# Mutating a nanobody against an AsnC/Lrp ligand-binding domain

The starting design is a nanobody (VHH) whose CDRs and framework both rest on the target, an AsnC/Lrp transcription regulator ligand-binding domain protein from Pseudomonadota. The structures and binding effects described here, however believable, are computed rather than measured.

Target sequence: MAFVEVRLSDTRESALRDFNEAARGIPEIEECHLIAGGFDYLLKVRTPGISSYRRVLAESISSLPYVASTSTYVAMEAVKELGP

Starting nanobody: DVQLQESGGGSVQAGGSLTLSCTASGLTSNDYRLGWYRQAPGKERELIATINSDGYAWYKDSVQGRFIITRDNTGDNTKSTVTLQMNRLKPEDTAVYYCNTVNTRTREHTWGQGTRVTVSS

Predicted starting complex, target first:
């Protein structure tokens, strides 16, 4: 499981709509939140392993419209989670 | 430092094809996003296709299935050529098309001069 900070190159309403629509189509993205802060979106991404995560990052997340940069925080262990 | 050289464009009847090309030079790494925007009269500029450094593309719904973006990088990563193959063109595709790069470290944009595409019915 990983958390990804996303910064967009364009935050006009139409850019956010395109990003939101594209993000909804990616099954590995469990959560996608528009953030009021130093970056634009926070994603919760779940994959079977680190190899799968690197592929999803390159293929799906980094190709999302208007993405300028991402910062990834890989969860090494889920110490405490809410249930399903 | 980054310079864009656009070519292609012109007039075509509906159903026709055109290819736009853009060479980006002065790149400092292979970590640039390349893409195409367009702006129709009276409309805001919109991103229609983008391609990351690994070659994975995104397309806006209005062009998906008709447009193909491809990218070719030099071995030393100082140049990249991005191409937009536009097929089955519609009058709604009439716009000025802009090549764009984004430096993923600084988030700085570089824009091409714009290439007019006109599709007549």
């Amino acid at each position: 499981m990983a958390f990804v900070e996303v910064r967009l190159s364009d935050t006009r309403e139409s850019a956010l709509r395109d990003f939101n629509e594209a993000a909804r189509g990616i099954p590995e993205i469990e959560e996608c939140h528009l953030i009021a802060g130093g970056f634009d979106y926070l994603l919760k991404v779940r994959t079977p392993g680190i190899s799968s995560y690197r592929r999803v990052l390159a293929e799906s997340i980094s190709s999302l419209p208007y993405v300028a940069s991402t910062s990834t925080y890989v969860a090494m262990e889920a110490v405490k989670e809410l249930g399903p | 430092d980054v310079q864009l050289q656009e070519s292609g464009g012109g007039s075509v009847q509906a159903g026709g094809s055109l290819t736009l090309s853009c060479t980006a030079s002065g790149l400092t790494s292979n970590d640039y996003r390349l893409g195409w925007y367009r702006q129709a009269p009276g409309k805001e500029r919109e991103l229609i296709a983008t391609i990351n450094s690994d070659g994975y593309a995104w397309y806006k719904d209005s062009v998906q299935g008709r447009f193909i973006i491809t990218r070719d990088n030099t071995g030393d990563n100082t140049k990249s050529t991005v191409t937009l193959q536009m097929n089955r063109l519609k009058p709604e595709d009439t716009a000025v098309y802009y090549c764009n790069t984004v430096n993923t470290r600084t988030r700085e944009h570089t824009w091409g001069q714009g290439t007019r595409v006109t599709v007549s019915s």

Numbering is sequential along each chain, with no antibody scheme. The site centers on the target's loop from Ser63 to Val67, between a helix and a strand. The nanobody's CDR1 meets this loop, CDR2 covers the helix end, and CDR3 lies by the target's Arg7, Ser9 and Ala68. From the framework, Tyr37 and Leu47 contact the target's Tyr66, while Glu44 and Lys60 form salt bridges with its Arg12 and Asp18.

Each mutant is built on and compared with the baseline, the best design so far.

## 1. Arg33Gln and Tyr56Arg

Arg33 in CDR1 hydrogen-bonds to the backbone of the target's Ser62, Leu64 and Val67, and Tyr56 in CDR2 lies against its Ala58 and Glu59. What happens when they become glutamine and arginine?

The mutant is far inferior by the score. It has no reliable pose, so its contacts are unknown, and neither mutation can be singled out.

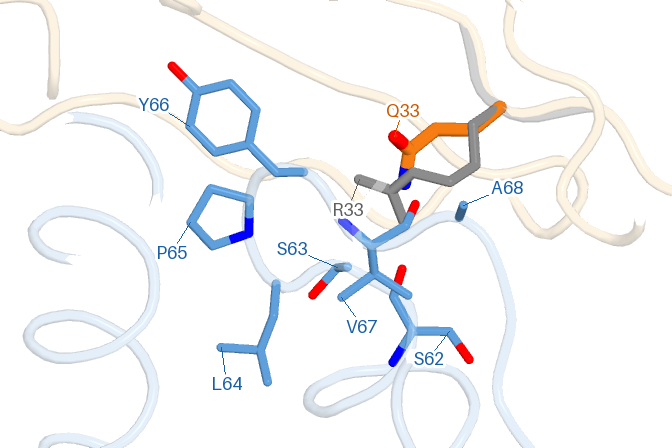
Arg33Gln overlaid on the baseline pose near target residues Ser62 to Ala68, with the old side chain gray, the new one orange and the target's residues blue. Here and below, any dashes link polar atoms that lie close in one sampled model; the text follows the consensus of the predictions, so the two can differ.

## 2. Arg107Lys

Arg107 in CDR3 leans on the target's Ala68 and Arg7, despite the latter's like charge. How does lysine compare?

It is predicted to be severely damaging, and the placement becomes uncertain. Charge alone evidently does not suffice; arginine's flat guanidinium group, which can stack on another arginine, may matter.

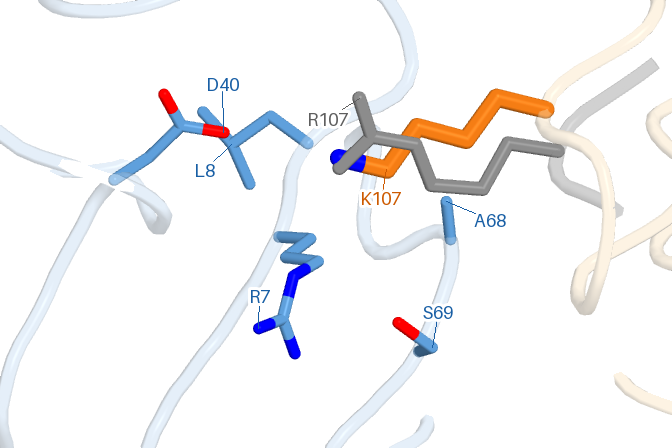
Arg107Lys with the target's Arg7, Ala68 and Ser69.

## 3. Asn52Tyr

Asn52 in CDR2 hydrogen-bonds to the backbone of the target's Ala58. What does tyrosine do here?

It gives a much poorer predicted binder, with no trustworthy pose. The ring probably cannot reproduce a short amide's hydrogen bond in the same space.

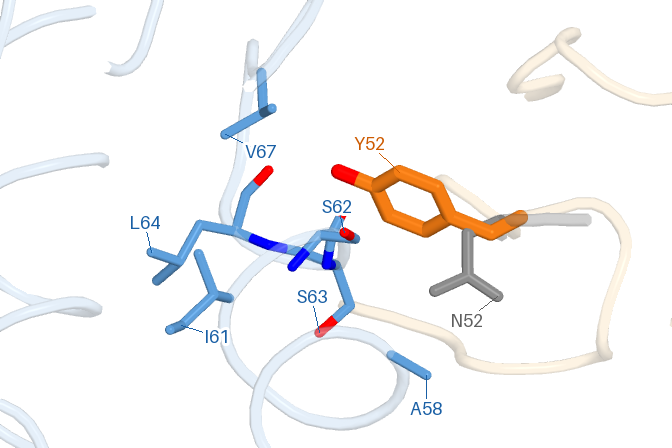
Asn52Tyr overlaid on the baseline pose near the target's Ala58, Ser62 and Ser63.

## 4. Arg33Asn and Arg107Ser

One arginine binds the target's loop backbone and the other touches its Arg7 and Ala68. What follows when both become short and neutral?

The mutant is inferior by the score, and its position is unresolved. Lost reach at either site could be responsible.

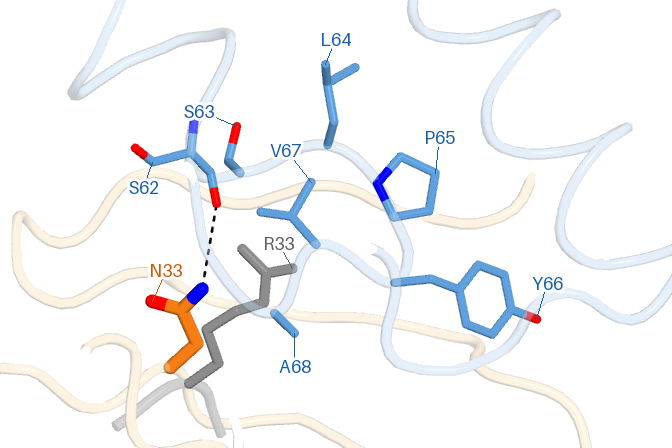
Arg33Asn with the target's Ser62, Leu64 and Val67.

## 5. Arg33Ser and Asn52Ser

Both residues hydrogen-bond to the target's backbone, Arg33 around the loop and Asn52 at Ala58. How do two serines fare?

The pair is predicted to be highly damaging. No dependable complex emerges, perhaps because the hydroxyls fall short of those backbone groups.

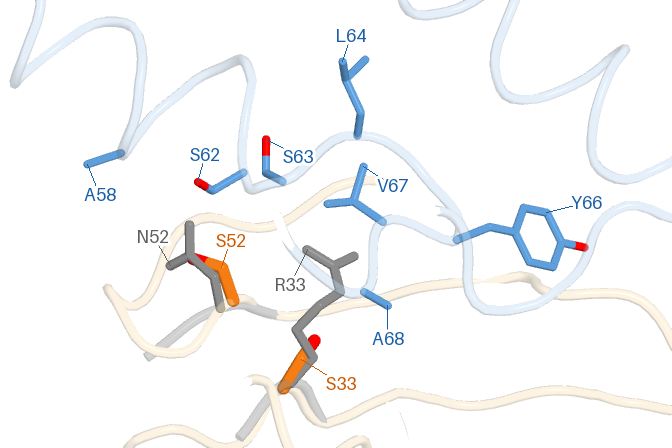
Arg33Ser and Asn52Ser overlaid on the baseline pose near the target's Ala58, Ser62, Leu64 and Val67.

## 6. Arg33Ser

What if Asn52 stays, and only Arg33, with its bonds to the target's Ser62, Leu64 and Val67, becomes serine?

This too is a far poorer predicted binder, without a settled pose. The mutation suffices for a large loss, suggesting that the loop's carbonyl oxygens need a long, positively charged donor.

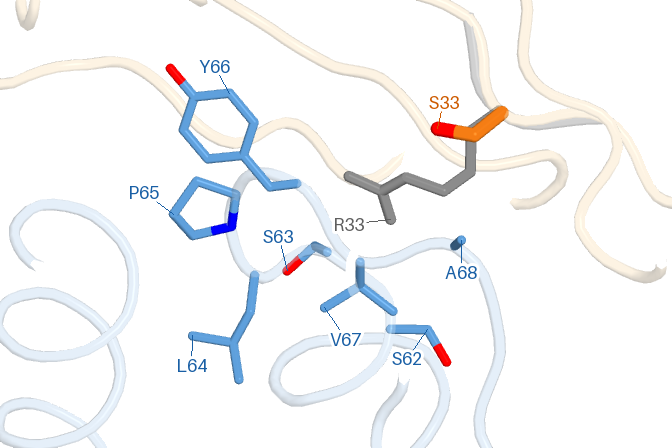
Arg33Ser overlaid on the baseline pose near the target's Ser62, Leu64 and Val67.

## 7. Tyr56Arg

Tyr56 covers the target's Ala58 and Glu59. What does arginine alone do beside that acidic residue?

By the score it is greatly inferior. The pose is too uncertain to show any salt bridge, and the likely cost is the ring's broad contact with the helix.

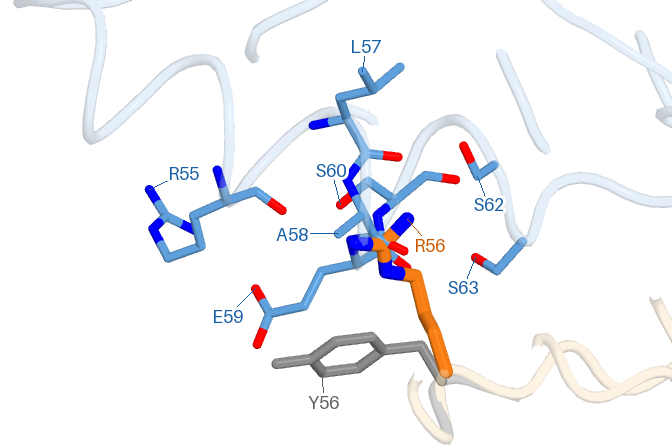
Tyr56Arg overlaid on the baseline pose near the target's Ala58 and Glu59.

## 8. Thr104Tyr

Thr104 in CDR3 sits against the target's Ala68. What comes of enlarging it to tyrosine?

A much poorer predicted binder results, with no convincing placement. The ring may be too bulky beside this strand.

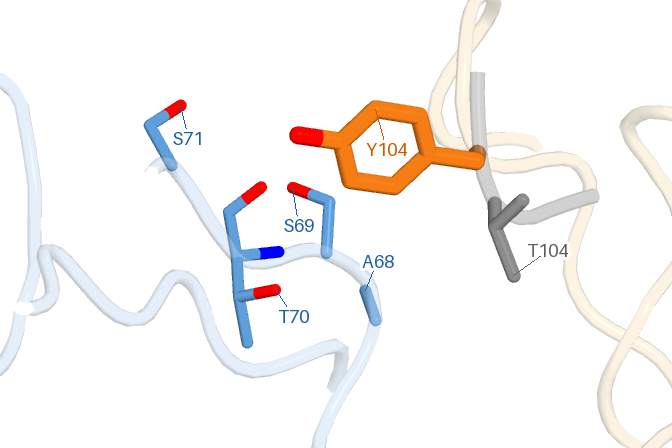
Thr104Tyr overlaid on the baseline pose near target residues Ala68 to Ser71.

## 9. Arg33Asn and Trp58Tyr

Arg33 binds the target's loop backbone, and Trp58 in CDR2 rests on its Pro65. How do a short amide and a smaller ring perform?

Together they are predicted to be damaging, and the pose is unreliable. Shortening residue 33 could explain this, so tyrosine's own effect is unknown.

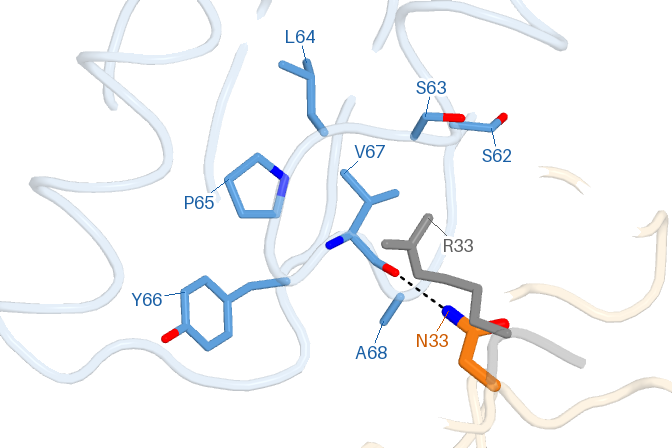
Arg33Asn with target residues Ser62 to Ala68, including Pro65.

## 10. Arg33Leu and Arg107Gly

Besides its hydrogen bonds, Arg33 presses on the target's Val67, as Arg107 does on its Arg7 and Ala68. What do leucine and glycine make of these sites?

The mutant is far inferior by the score and cannot be placed with confidence. Leucine has no side-chain donor and glycine no side chain, so either may contribute.

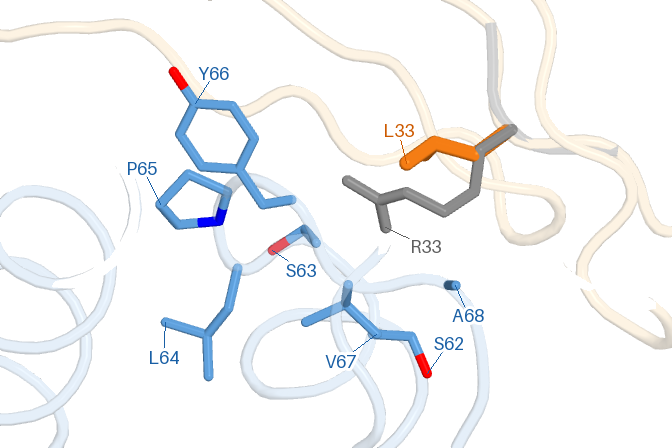
Arg33Leu overlaid on the baseline pose near the target's Ser62, Leu64 and Val67.

## 11. Asn52Gln

Glutamine carries the same amide that Asn52 offers the target's Ala58 backbone, one carbon farther out. Does the length matter?

The mutation is predicted to be very damaging, leaving no clear pose. As with tyrosine, the position seems to demand asparagine's particular geometry.

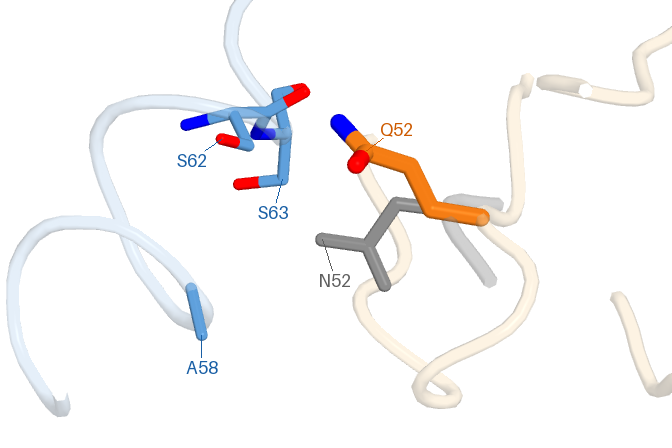
Asn52Gln overlaid on the baseline pose near the target's Ala58, Ser62 and Ser63.

## 12. Arg33Val and Trp58Val

Arg33 and Trp58 meet the same target loop, at its backbone and at Pro65. What is the effect of valine at both?

The mutant is a far poorer predicted binder whose placement is doubtful. Hydrogen-bond donors and an aromatic face disappear together, so their shares cannot be separated.

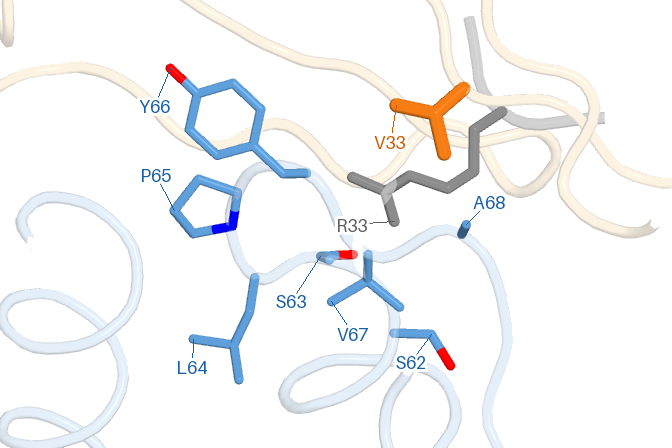
Arg33Val with target residues Ser62 to Ala68.

## 13. Arg107Trp

Tryptophan is flat like the tip of Arg107, but uncharged. How does it do against the target's Arg7 and Ala68?

It proves greatly inferior by the score, with no credible pose. Taken with lysine, this suggests a need for arginine's combination of flexible reach and a flat polar tip.

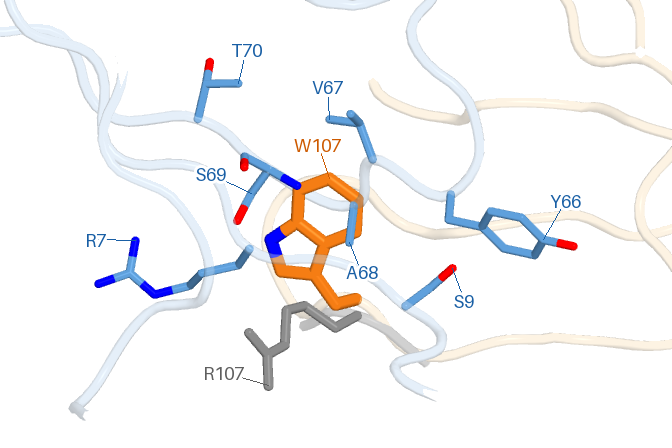
Arg107Trp overlaid on the baseline pose near the target's Arg7, Ala68 and Ser69.

## 14. Trp58Leu and Arg107Asp

Trp58 touches the target's Pro65, and Arg107 sits by its positive Arg7. What happens with leucine at the first and a negative charge at the second?

The combination is predicted to be severely damaging. No firm pose supports a new salt bridge, and lost packing at either position may be the cause.

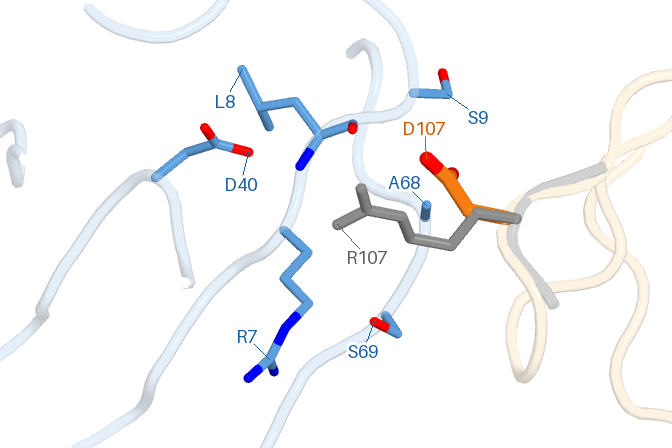
Arg107Asp overlaid on the baseline pose near the target's Arg7, Ser9 and Ala68.

## 15. Arg33Lys and Thr50Asn

Arg33 bonds to the target's loop backbone, while Thr50 in CDR2 only grazes its Ser63. How do lysine and asparagine compare?

This mutant is far superior by the score and becomes the baseline. Lys33 keeps the backbone bonds to the target's Ser62, Leu64 and Val67, and packs against Ser63 instead of Val67. Asn50 adds a hydrogen bond to the Ser63 backbone. Preserving a long, positive donor while adding a bond plausibly explains the gain, though neither mutation is tested alone.

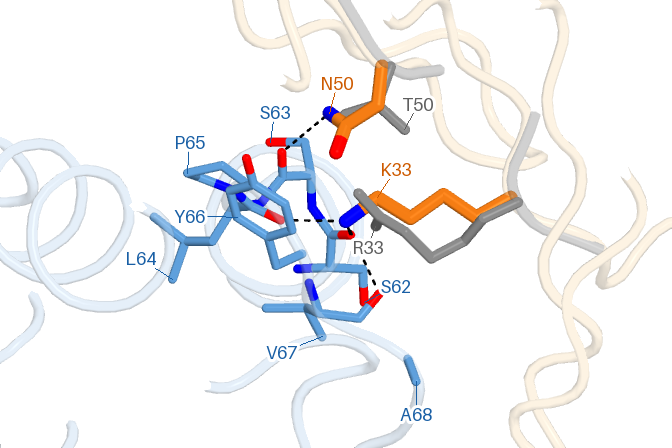
Arg33Lys and Thr50Asn with the target's Ser62, Ser63, Leu64 and Val67.

## 16. Tyr56Ser and Ala57Thr

In the new baseline, Tyr56 lies on the target's Ala58 and Glu59 and hydrogen-bonds to the latter, while Ala57 brushes its Ser63. What do serine and threonine bring?

They make a much poorer predicted binder. Ser56 only skims the target's Glu59 and Ser63, and Thr57 has no lasting contact. Losing the ring is a likely cause, as with Tyr56Arg, but threonine may contribute.

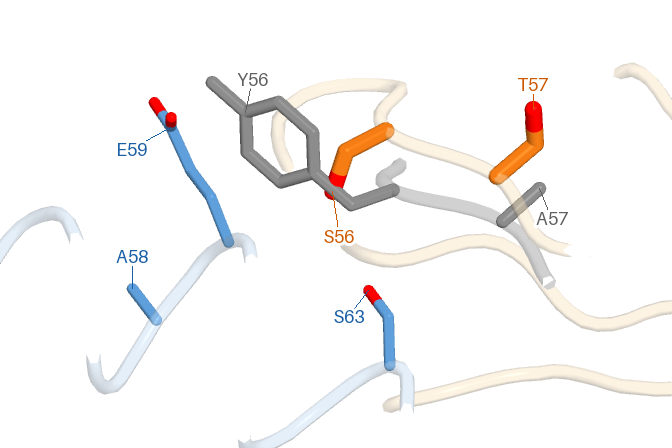
Tyr56Ser and Ala57Thr with the target's Ala58, Glu59 and Ser63.

## 17. Val102Leu

Val102 in CDR3 nestles against the target's Ser9 and Ala68. What changes with leucine?

The mutation is predicted to be tolerated, with no clear gain, so valine stays. Leu102 keeps only the Ala68 contact. The nanobody's His109 gains a hydrogen bond to the target's Ser9, while Arg107 stops packing against its Arg7; these shifts may cancel.

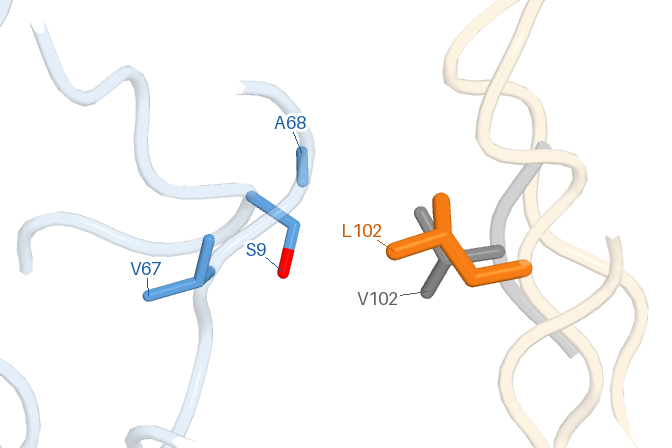
Val102Leu with the target's Ser9, Val67 and Ala68.

## 18. His109Glu

His109 in CDR3 rests on the target's Ser9 and hydrogen-bonds to its backbone. How does glutamate fare?

It is predicted to be strongly advantageous and is carried forward. Glu109 hardly touches Ser9, while Arg107 gains contact with the target's Ser69. These contacts do not readily explain so large a gain. The negative charge might ease repulsion between Arg107 and the target's Arg7, but no salt bridge from Glu109 to the target appears.

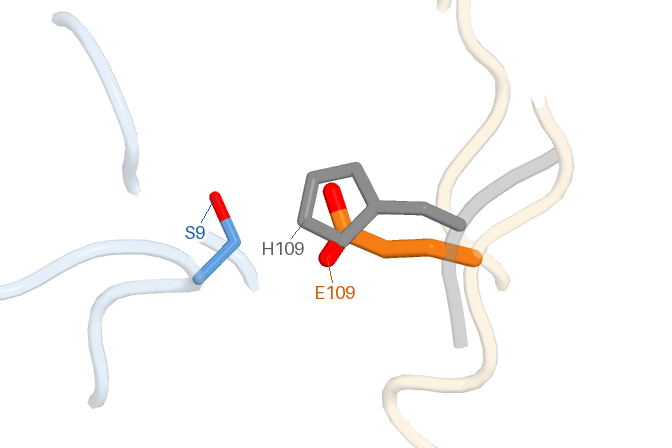
His109Glu with the target's Ser9.

## What the predictions favor

The best design carries Arg33Lys, Thr50Asn and His109Glu. It is a far better predicted binder than the start, with a confidently modelled interface.

Final nanobody: DVQLQESGGGSVQAGGSLTLSCTASGLTSNDYKLGWYRQAPGKERELIANINSDGYAWYKDSVQGRFIITRDNTGDNTKSTVTLQMNRLKPEDTAVYYCNTVNTRTREETWGQGTRVTVSS

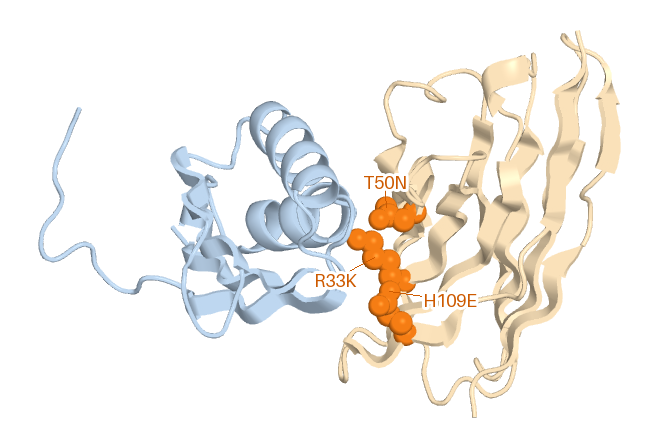
The final complex, with the target pale blue, the nanobody pale orange and the side chains that differ from the start as orange spheres.

The predictions favor hydrogen bonds to the target's exposed backbone: a long, positive side chain at nanobody position 33 for Ser62, Leu64 and Val67, and asparagines at 50 and 52 for Ser63 and Ala58. Around these, they favor tyrosine at 56 over the target's helix and arginine at 107 against its Arg7, Ala68 and Ser69. Position 102 accepts valine or leucine, and 109 prefers glutamate to histidine.

Trp58 on the target's Pro65 seems worth keeping, though it is never changed alone. The framework contacts with the target's Tyr66, Arg12 and Asp18 persist but are untested.

The predictions argue against neutral or short residues at 33, longer ones at 52, losing the ring at 56, a bulky ring at 104, and replacing Arg107 merely because it sits beside a like charge.